Researcher: This site mixes greasy side chains, charged groups and exposed backbone, so a binder has to cover nonpolar surface without leaving polar atoms short of partners. The target is riboflavin kinase from the Microgenomates group, possibly just one domain, and the binder is an antibody Fv, numbered sequentially along each chain.

Target: MKIMNNEWFTSVVRYGSKDGTKHLYPTVNLDPLVLPKNLKRGVYASWVRVNGITYPGAAYFGPRIIKEESFDVLEIYILDFSAKIYGEKIDFKLEQFIRGVMDFTDFSKLKEQITADVLNIQRVLHVQIKD

Starting Fv: VH: EVQLQESGPSLVKPSQTLSLTCSVTGDSITSDSWSWIRKFPGNKLEYMGYILSSGSTYYHPSLKSRISITRDTSKNQYYLQLNSVTTEDTATYYCARLIYDYWGQGTSVTVSS VL: DIVLTQSPATLSVTPGDSVSLSCRASQSVSDNLHWYQQKSHESPRLLIKYASTLASGIPSRFSGSGSGTDFTLSINSVETEDFGMYFCQQNLYGTLTFGGGTKLEIK

Here is the predicted structure of the unmutated complex.
Amino acid sequence: MKIMNNEWFTSVVRYGSKDGTKHLYPTVNLDPLVLPKNLKRGVYASWVRVNGITYPGAAYFGPRIIKEESFDVLEIYILDFSAKIYGEKIDFKLEQFIRGVMDFTDFSKLKEQITADVLNIQRVLHVQIKD
Amino acid sequence: EVQLQESGPSLVKPSQTLSLTCSVTGDSITSDSWSWIRKFPGNKLEYMGYILSSGSTYYHPSLKSRISITRDTSKNQYYLQLNSVTTEDTATYYCARLIYDYWGQGTSVTVSS
Amino acid sequence: DIVLTQSPATLSVTPGDSVSLSCRASQSVSDNLHWYQQKSHESPRLLIKYASTLASGIPSRFSGSGSGTDFTLSINSVETEDFGMYFCQQNLYGTLTFGGGTKLEIK
């Protein structure tokens, strides 16, 4: 489903507290209110631009998976990227919906699913990550 | 308006360290990201690396063992160090804002005995 | 490593001609392809960003097209000030790369 993914959004990377679930994949936290209110929740293959360089990304829009929170978050794992960019303005584009929100019984299952998502996103975006 | 200017030696001996300075005016080096690019004889351009507004760096894999990019925010300058140069490092060196809309004038560096 | 191959290596034209320069990427870069002009003794100048967006201050006779692996820079009615080198460049994560260049010269 690619019909909704032609718009770039701009957001500022939030300063965040250490989060146990982020140890799986380092993510940047963004303001979900930049997205349309009725956008389907789930995982998206995305492009992220940091200071003029474009990176593939795995974007999650929806409630925090392991925590019992009722509000949406927007988190992006930027592939092949490890710099600290808190407070930086970035652009991102949601290229393709990958899957909806899933409930997980434990951390191991969540890790397996996120790993599969990242591999699928690389195939959808036609990218190959070194290492 | 943003302006960049390279400065440093025009001649470096093999095995020495090449050190260049980029002076930036019209913008704060902490509000943008900055790069080094070089042009070899024969008009081939090579991206060398960059420093992000956060201070994090990325280097071209072929250079990562020899290159360092640093900055001095109080002088609004950023720097290139390239260790253990050979004659193959002879090139014109440019500093540029990472989105490549502003470039310095370039500085010619020859590596020769 | 994304290789950008530009063709032709040299293009000889008369002012007033219209030309197209090619850039081919070894793998898809989506629209992350940019074009630069470099005249003798000058720094590179950004012409086109993101395949088709004209950079600020660039004359409308320049245009870009393409996506994925095949990209074209077009110059409609070449002027004498347009002679020089033209480079494509991709900015899809990791290692940024430039094409080998096309020299546009007067016939």

Modeller: Every structure and binding outcome here is a computed prediction, not a measurement. Each design is compared with the parent sequence, meaning the best one so far.

Researcher: What do VL Y93H and L96P do in CDR-L3?

Modeller: They are predicted to diminish binding. VL Tyr93 pairs its backbone with the target's Thr54 and lies against Tyr55, Pro56, Asp80, Val127 and Ile129, while VL Leu96 meets target Ile53. The mutant has no reliable pose; a smaller, more polar ring or proline's backbone constraint could be responsible.

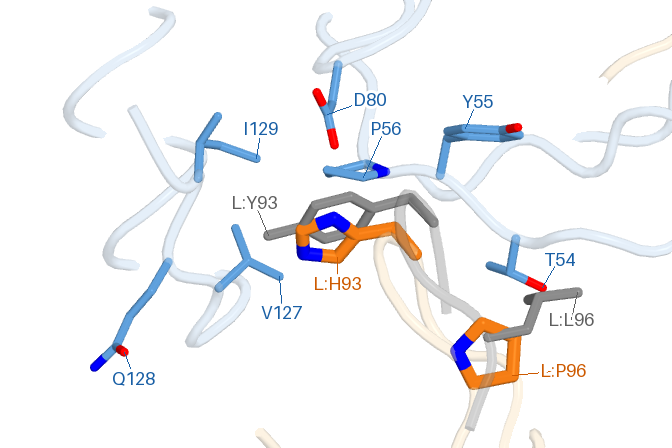
VL Y93H and L96P near target Thr54, Tyr55 and Pro56, with old side chains gray, new ones orange and target residues blue. Here and below, any dashes link polar atoms that lie close in one sampled model; a bond that most other predictions lack is treated as absent in the text.

Researcher: And VH Y50V, in CDR-H2?

Modeller: Predicted binding is sharply diminished. The tyrosine rests against target Ile53 and hydrogen-bonds to target Tyr55. Valine lacks both the reach and the hydroxyl, which may be why no dependable complex emerges.

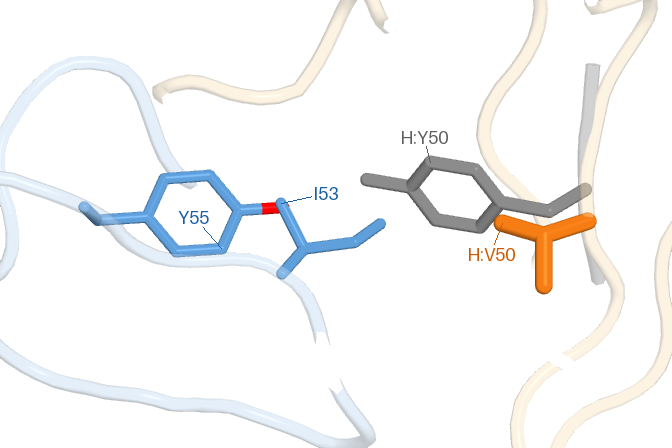
VH Y50V with target Ile53 and Tyr55.

Researcher: What about VH I99A, in CDR-H3?

Modeller: It is expected to diminish binding, and the pose becomes uncertain. The isoleucine only grazes target Asn51 and Gly52, so its contacts offer little explanation.

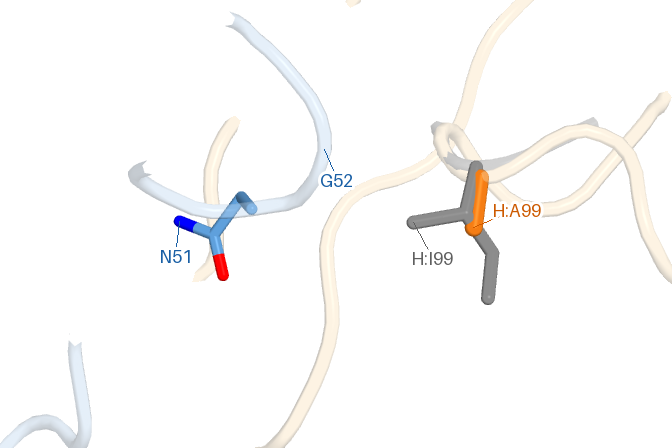
VH I99A with target Asn51 and Gly52.

Researcher: Suppose VH Y50S comes with VL S28A.

Modeller: The pair greatly diminishes predicted binding, leaving the placement unresolved. VL Ser28, in CDR-L1, merely brushes target His126. Given the valine result, I suspect the loss of the VH ring beside target Ile53 and Tyr55.

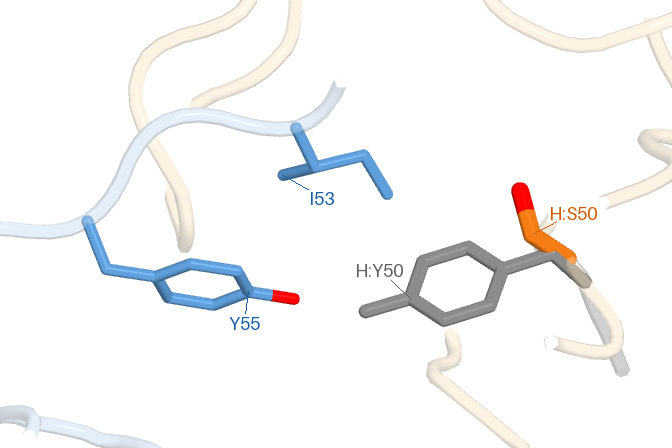
VH Y50S with target Ile53 and Tyr55.

Researcher: How do VL N91Y and G94R fare in CDR-L3?

Modeller: They are predicted to diminish binding severely. VL Asn91 hydrogen-bonds to the backbone of target Gly52 and Thr54, while VL Gly94 skims target Tyr55 and Asp80. Both replacements add bulk, but without a trustworthy pose I cannot blame either alone.

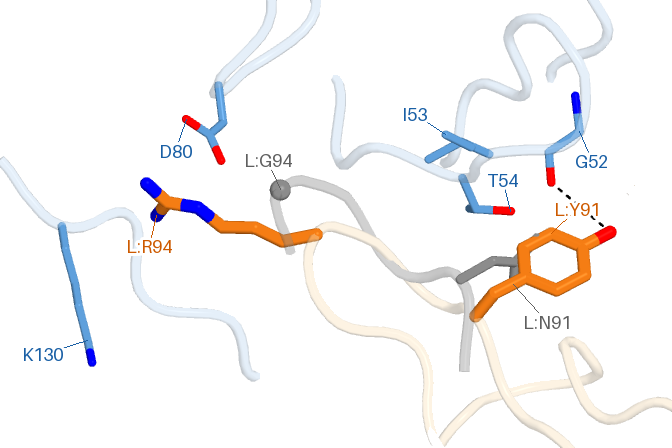
VL N91Y and G94R with target Gly52, Thr54 and Asp80.

Researcher: Take VH S56T with VL Y50D.

Modeller: Modelled binding is heavily diminished, with no clear docking. VH Ser56, in CDR-H2, hardly reaches target Ala83 and Lys84. VL Tyr50, in CDR-L2, lies against target Arg49; aspartate offers a complementary charge but gives up the broad ring, the likelier cost.

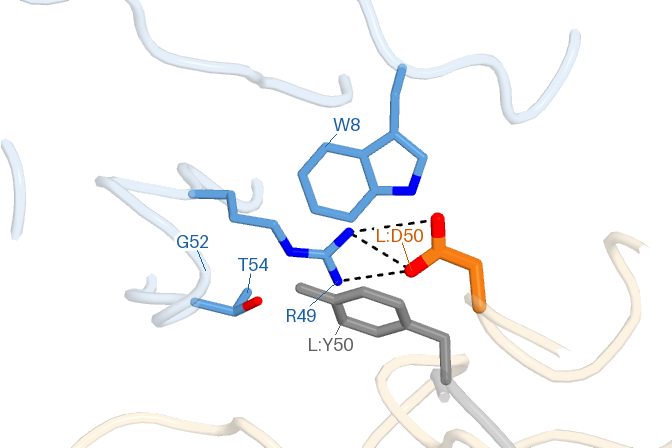
VL Y50D with target Arg49, Gly52 and Thr54.

Researcher: What does VL N91L do alone?

Modeller: It is predicted to boost binding and enters the parent sequence. Leucine gives up the hydrogen bond to target Gly52 but keeps the backbone pairing with Thr54, and VH Leu52 gains contact with target Asn51. A moderately sized nonpolar group may suit this spot near target Ile53, though the contacts do not establish that.

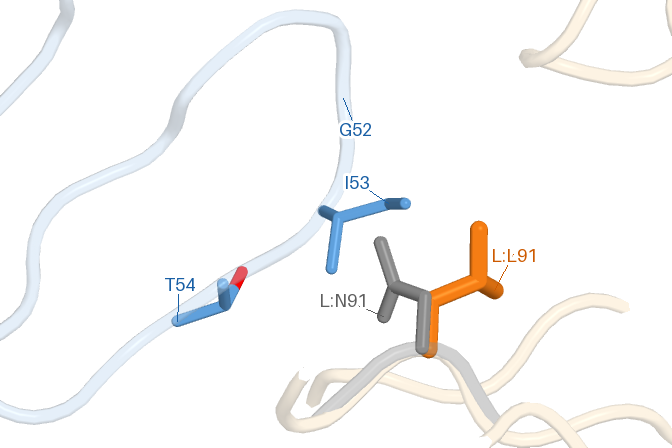
VL N91L with target Gly52, Ile53 and Thr54.

Researcher: What happens with VH S33D and VL Y50S?

Modeller: Together they strongly diminish expected binding, and no credible pose remains. VH Ser33, in CDR-H1, hydrogen-bonds to target Asn51. VL Tyr50 now bonds to the backbone of target Gly52 besides covering Arg49. Adding a charge at one site or removing the ring at the other could explain it.

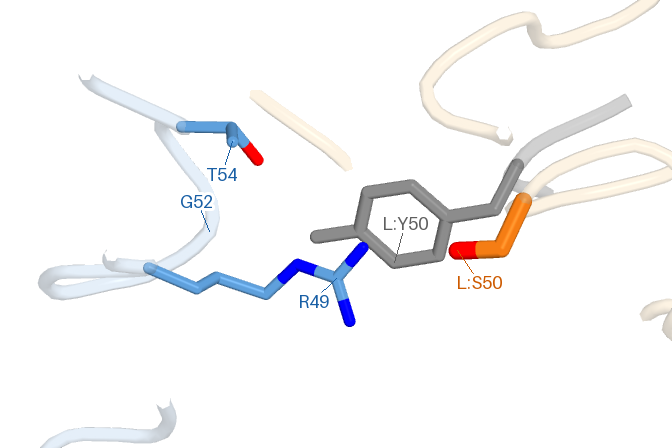
VL Y50S with target Arg49, Gly52 and Thr54.

Researcher: And VL L91P with G94N?

Modeller: Predicted binding is much diminished, with an unsettled pose. VL Leu91 pairs with target Thr54 through its backbone, which proline could distort. Replacing the flexible VL Gly94, near target Asp80, might also strain the loop.

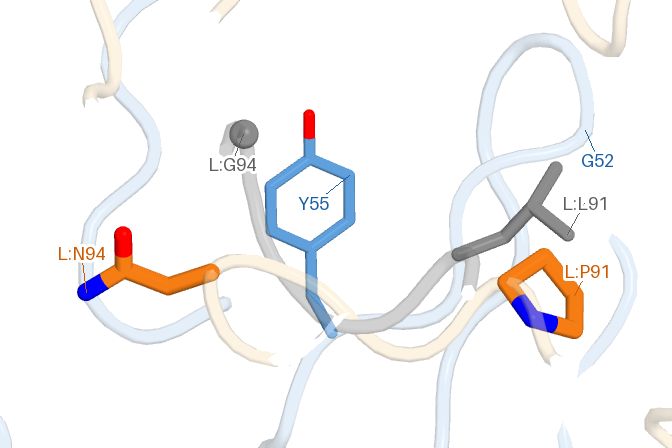
VL L91P and G94N with target Gly52 and Tyr55.

Researcher: How about VL Y50L by itself?

Modeller: That is predicted to diminish binding drastically, and the complex cannot be placed reliably. Leucine is hydrophobic but has neither a flat face for target Arg49 nor a hydroxyl for Gly52. Aspartate and serine also lack the ring, so all three results fit a preference for tyrosine.

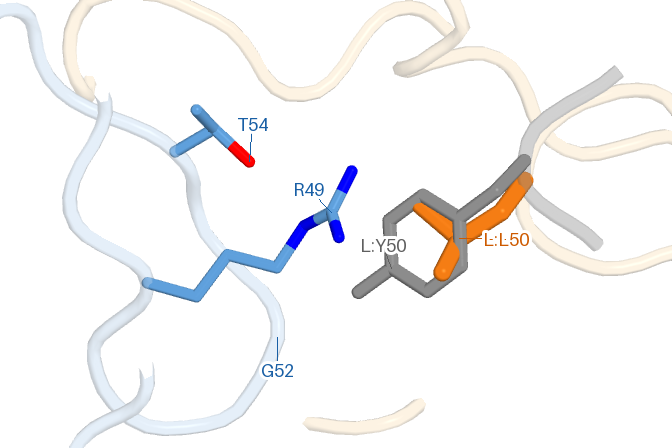
VL Y50L with target Arg49, Gly52 and Thr54.

Researcher: What comes of VH I99N with VL L96Q?

Modeller: They boost predicted binding, and both join the parent sequence. VH Asn99 still only grazes target Asn51. VL Gln96 retains contact with target Ile53, which VL Leu91 now touches too. Meanwhile VH Ser33 and Leu52 loosen from target Asn51, and VH Tyr58 from target Phe81. These shifts do not clearly explain the gain or assign it to either mutation.

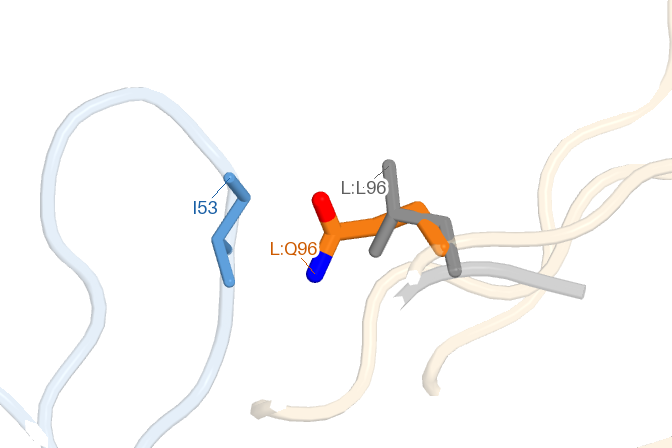
VL L96Q with target Ile53.

Researcher: Consider VH S33Y with VL Y93S.

Modeller: The prediction is diminished binding. VH Tyr33 settles against target Val50 and Asn51, where serine has little contact in this parent. VL Ser93 keeps target Thr54 and Tyr55 but loses Pro56, Asp80, Val127 and Ile129. Uncovering that mostly nonpolar patch plausibly outweighs the added contacts.

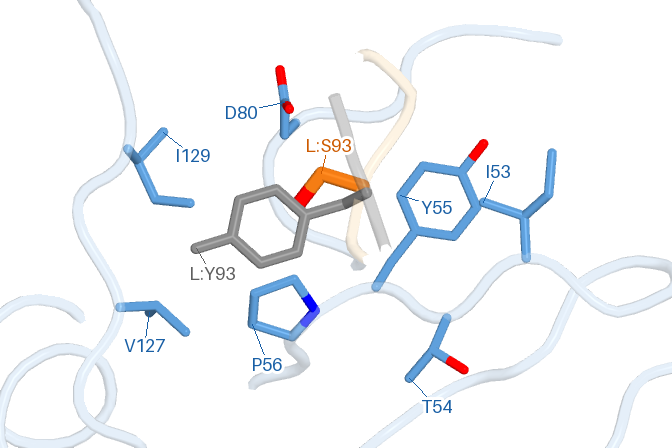
VL Y93S with target Pro56, Asp80, Val127 and Ile129.

Researcher: What about VL Y93L with G94R?

Modeller: This design is expected to boost binding and becomes the parent sequence. VL Leu93 lets go of target Tyr55 but keeps the Thr54 pairing and covers Pro56, Asp80, Val127 and Ile129. VL Arg94 preserves glycine's backbone bond to target Asp80 and adds a salt bridge and another hydrogen bond. VL Gln27 also gains a bond to the backbone of target Gln128. The charge pairing is an attractive explanation, but neither mutation is isolated. It does show that arginine can be accommodated, despite its earlier result alongside VL N91Y.

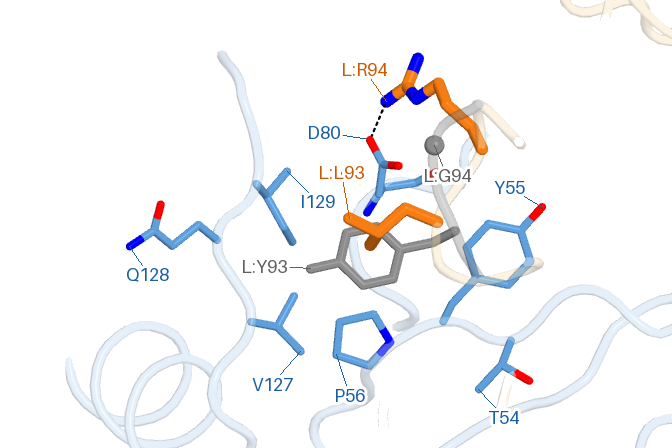
VL Y93L and G94R with target Pro56, Asp80, Val127 and Ile129.

Researcher: And VL S28M with L93N?

Modeller: They are predicted to diminish binding substantially. VL Met28 finds no lasting partner, and VL Asn93 keeps only the backbone pairing with target Thr54. The VL Gln27 bond to target Gln128 and the VL Arg94 backbone bond to target Asp80 both disappear. A short polar side chain seems ill suited to the patch that leucine covers.

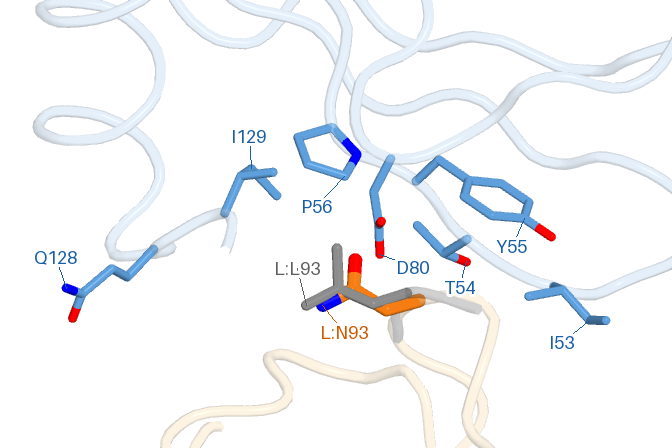
VL L93N with target Thr54, Pro56, Asp80 and Ile129.

Researcher: What does VL L93S do on its own?

Modeller: It greatly diminishes modelled binding. The Thr54 pairing survives, but contact with target Pro56, Asp80, Val127 and Ile129 goes, as does the VL Gln27 bond. This single mutation suggests that backbone pairing needs a substantial hydrophobic side chain beside it.

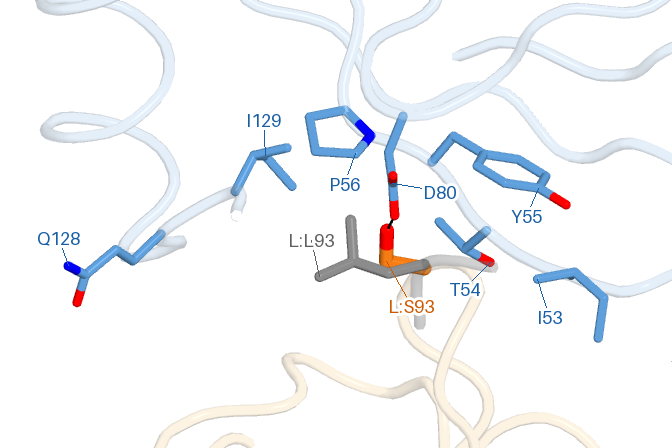
VL L93S with target Thr54, Pro56, Asp80 and Ile129.

Researcher: How does VH S53R fare in CDR-H2?

Modeller: Predicted binding is essentially unchanged, so the parent sequence stays. Serine hydrogen-bonds to target Glu88, whereas arginine leans against it without forming a salt bridge. Opposite charges being close is apparently not enough.

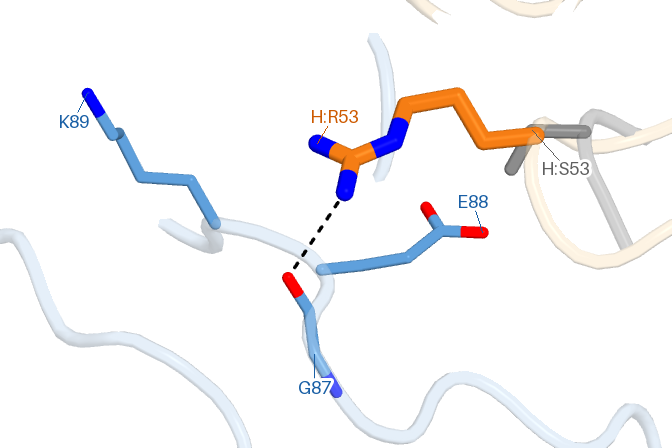
VH S53R with target Gly87, Glu88 and Lys89.

Researcher: And VH S33Y with VL L92Y?

Modeller: They are expected to diminish binding steeply, with no convincing pose. In this parent VH Ser33 hydrogen-bonds to target Asn51, and VL Leu92, in CDR-L3, fits against target Trp47 and Thr54. Either ring could crowd its site. VH Tyr33 appears in an earlier docked design, which tentatively points to VL Tyr92.

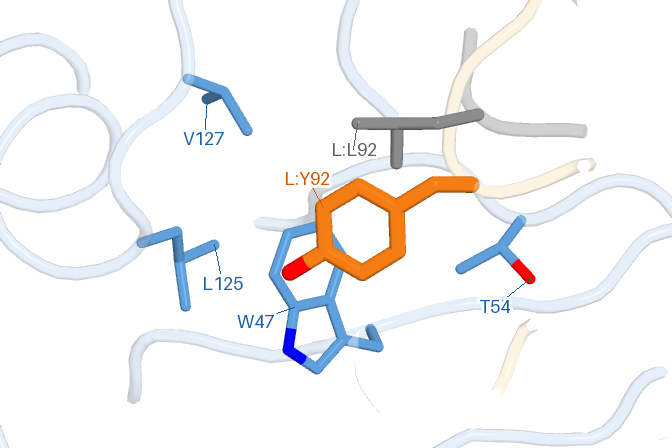
VL L92Y with target Trp47, Thr54 and Val127.

Researcher: Which design is best overall?

Modeller: The one carrying VH I99N and VL N91L, Y93L, G94R and L96Q. Together these are predicted to boost binding greatly over the start, with a confidently modelled interface.

Its sequence is: VH: EVQLQESGPSLVKPSQTLSLTCSVTGDSITSDSWSWIRKFPGNKLEYMGYILSSGSTYYHPSLKSRISITRDTSKNQYYLQLNSVTTEDTATYYCARLNYDYWGQGTSVTVSS VL: DIVLTQSPATLSVTPGDSVSLSCRASQSVSDNLHWYQQKSHESPRLLIKYASTLASGIPSRFSGSGSGTDFTLSINSVETEDFGMYFCQQLLLRTQTFGGGTKLEIK

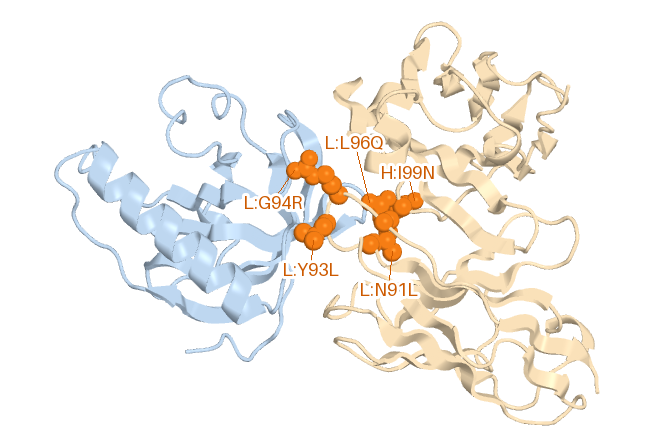
The whole final complex, with the target pale blue, the binder pale orange and side chains that differ from the start as orange spheres.

Researcher: So what does this target want from a binder?

Modeller: The predictions favor a CDR-L3 that pairs its backbone with target Thr54 through VL positions 91 and 93, with leucines covering the surroundings: VL Leu91 at target Ile53, VL Leu92 at Trp47, and VL Leu93 at Pro56, Val127 and Ile129. VL Arg94 complements target Asp80, and VL Gln96 with VH Asn99 is favored as a pair.

Around that core, they favor VL Tyr50 against target Arg49 and Gly52, with VL Asp31 and Asn32, both untested, supplying polar partners for Arg49. Small VH Ser33 bonds to target Asn51, while VH position 53 accepts serine or arginine. VH Tyr50 is worth keeping, although it is not among the best design's main contacts.

The predictions argue most clearly against replacing either Tyr50 with a smaller side chain or putting a short polar one at VL position 93. Prolines in CDR-L3 and tyrosine at VL position 91 or 92 also look unfavorable, though that evidence comes only from paired mutations.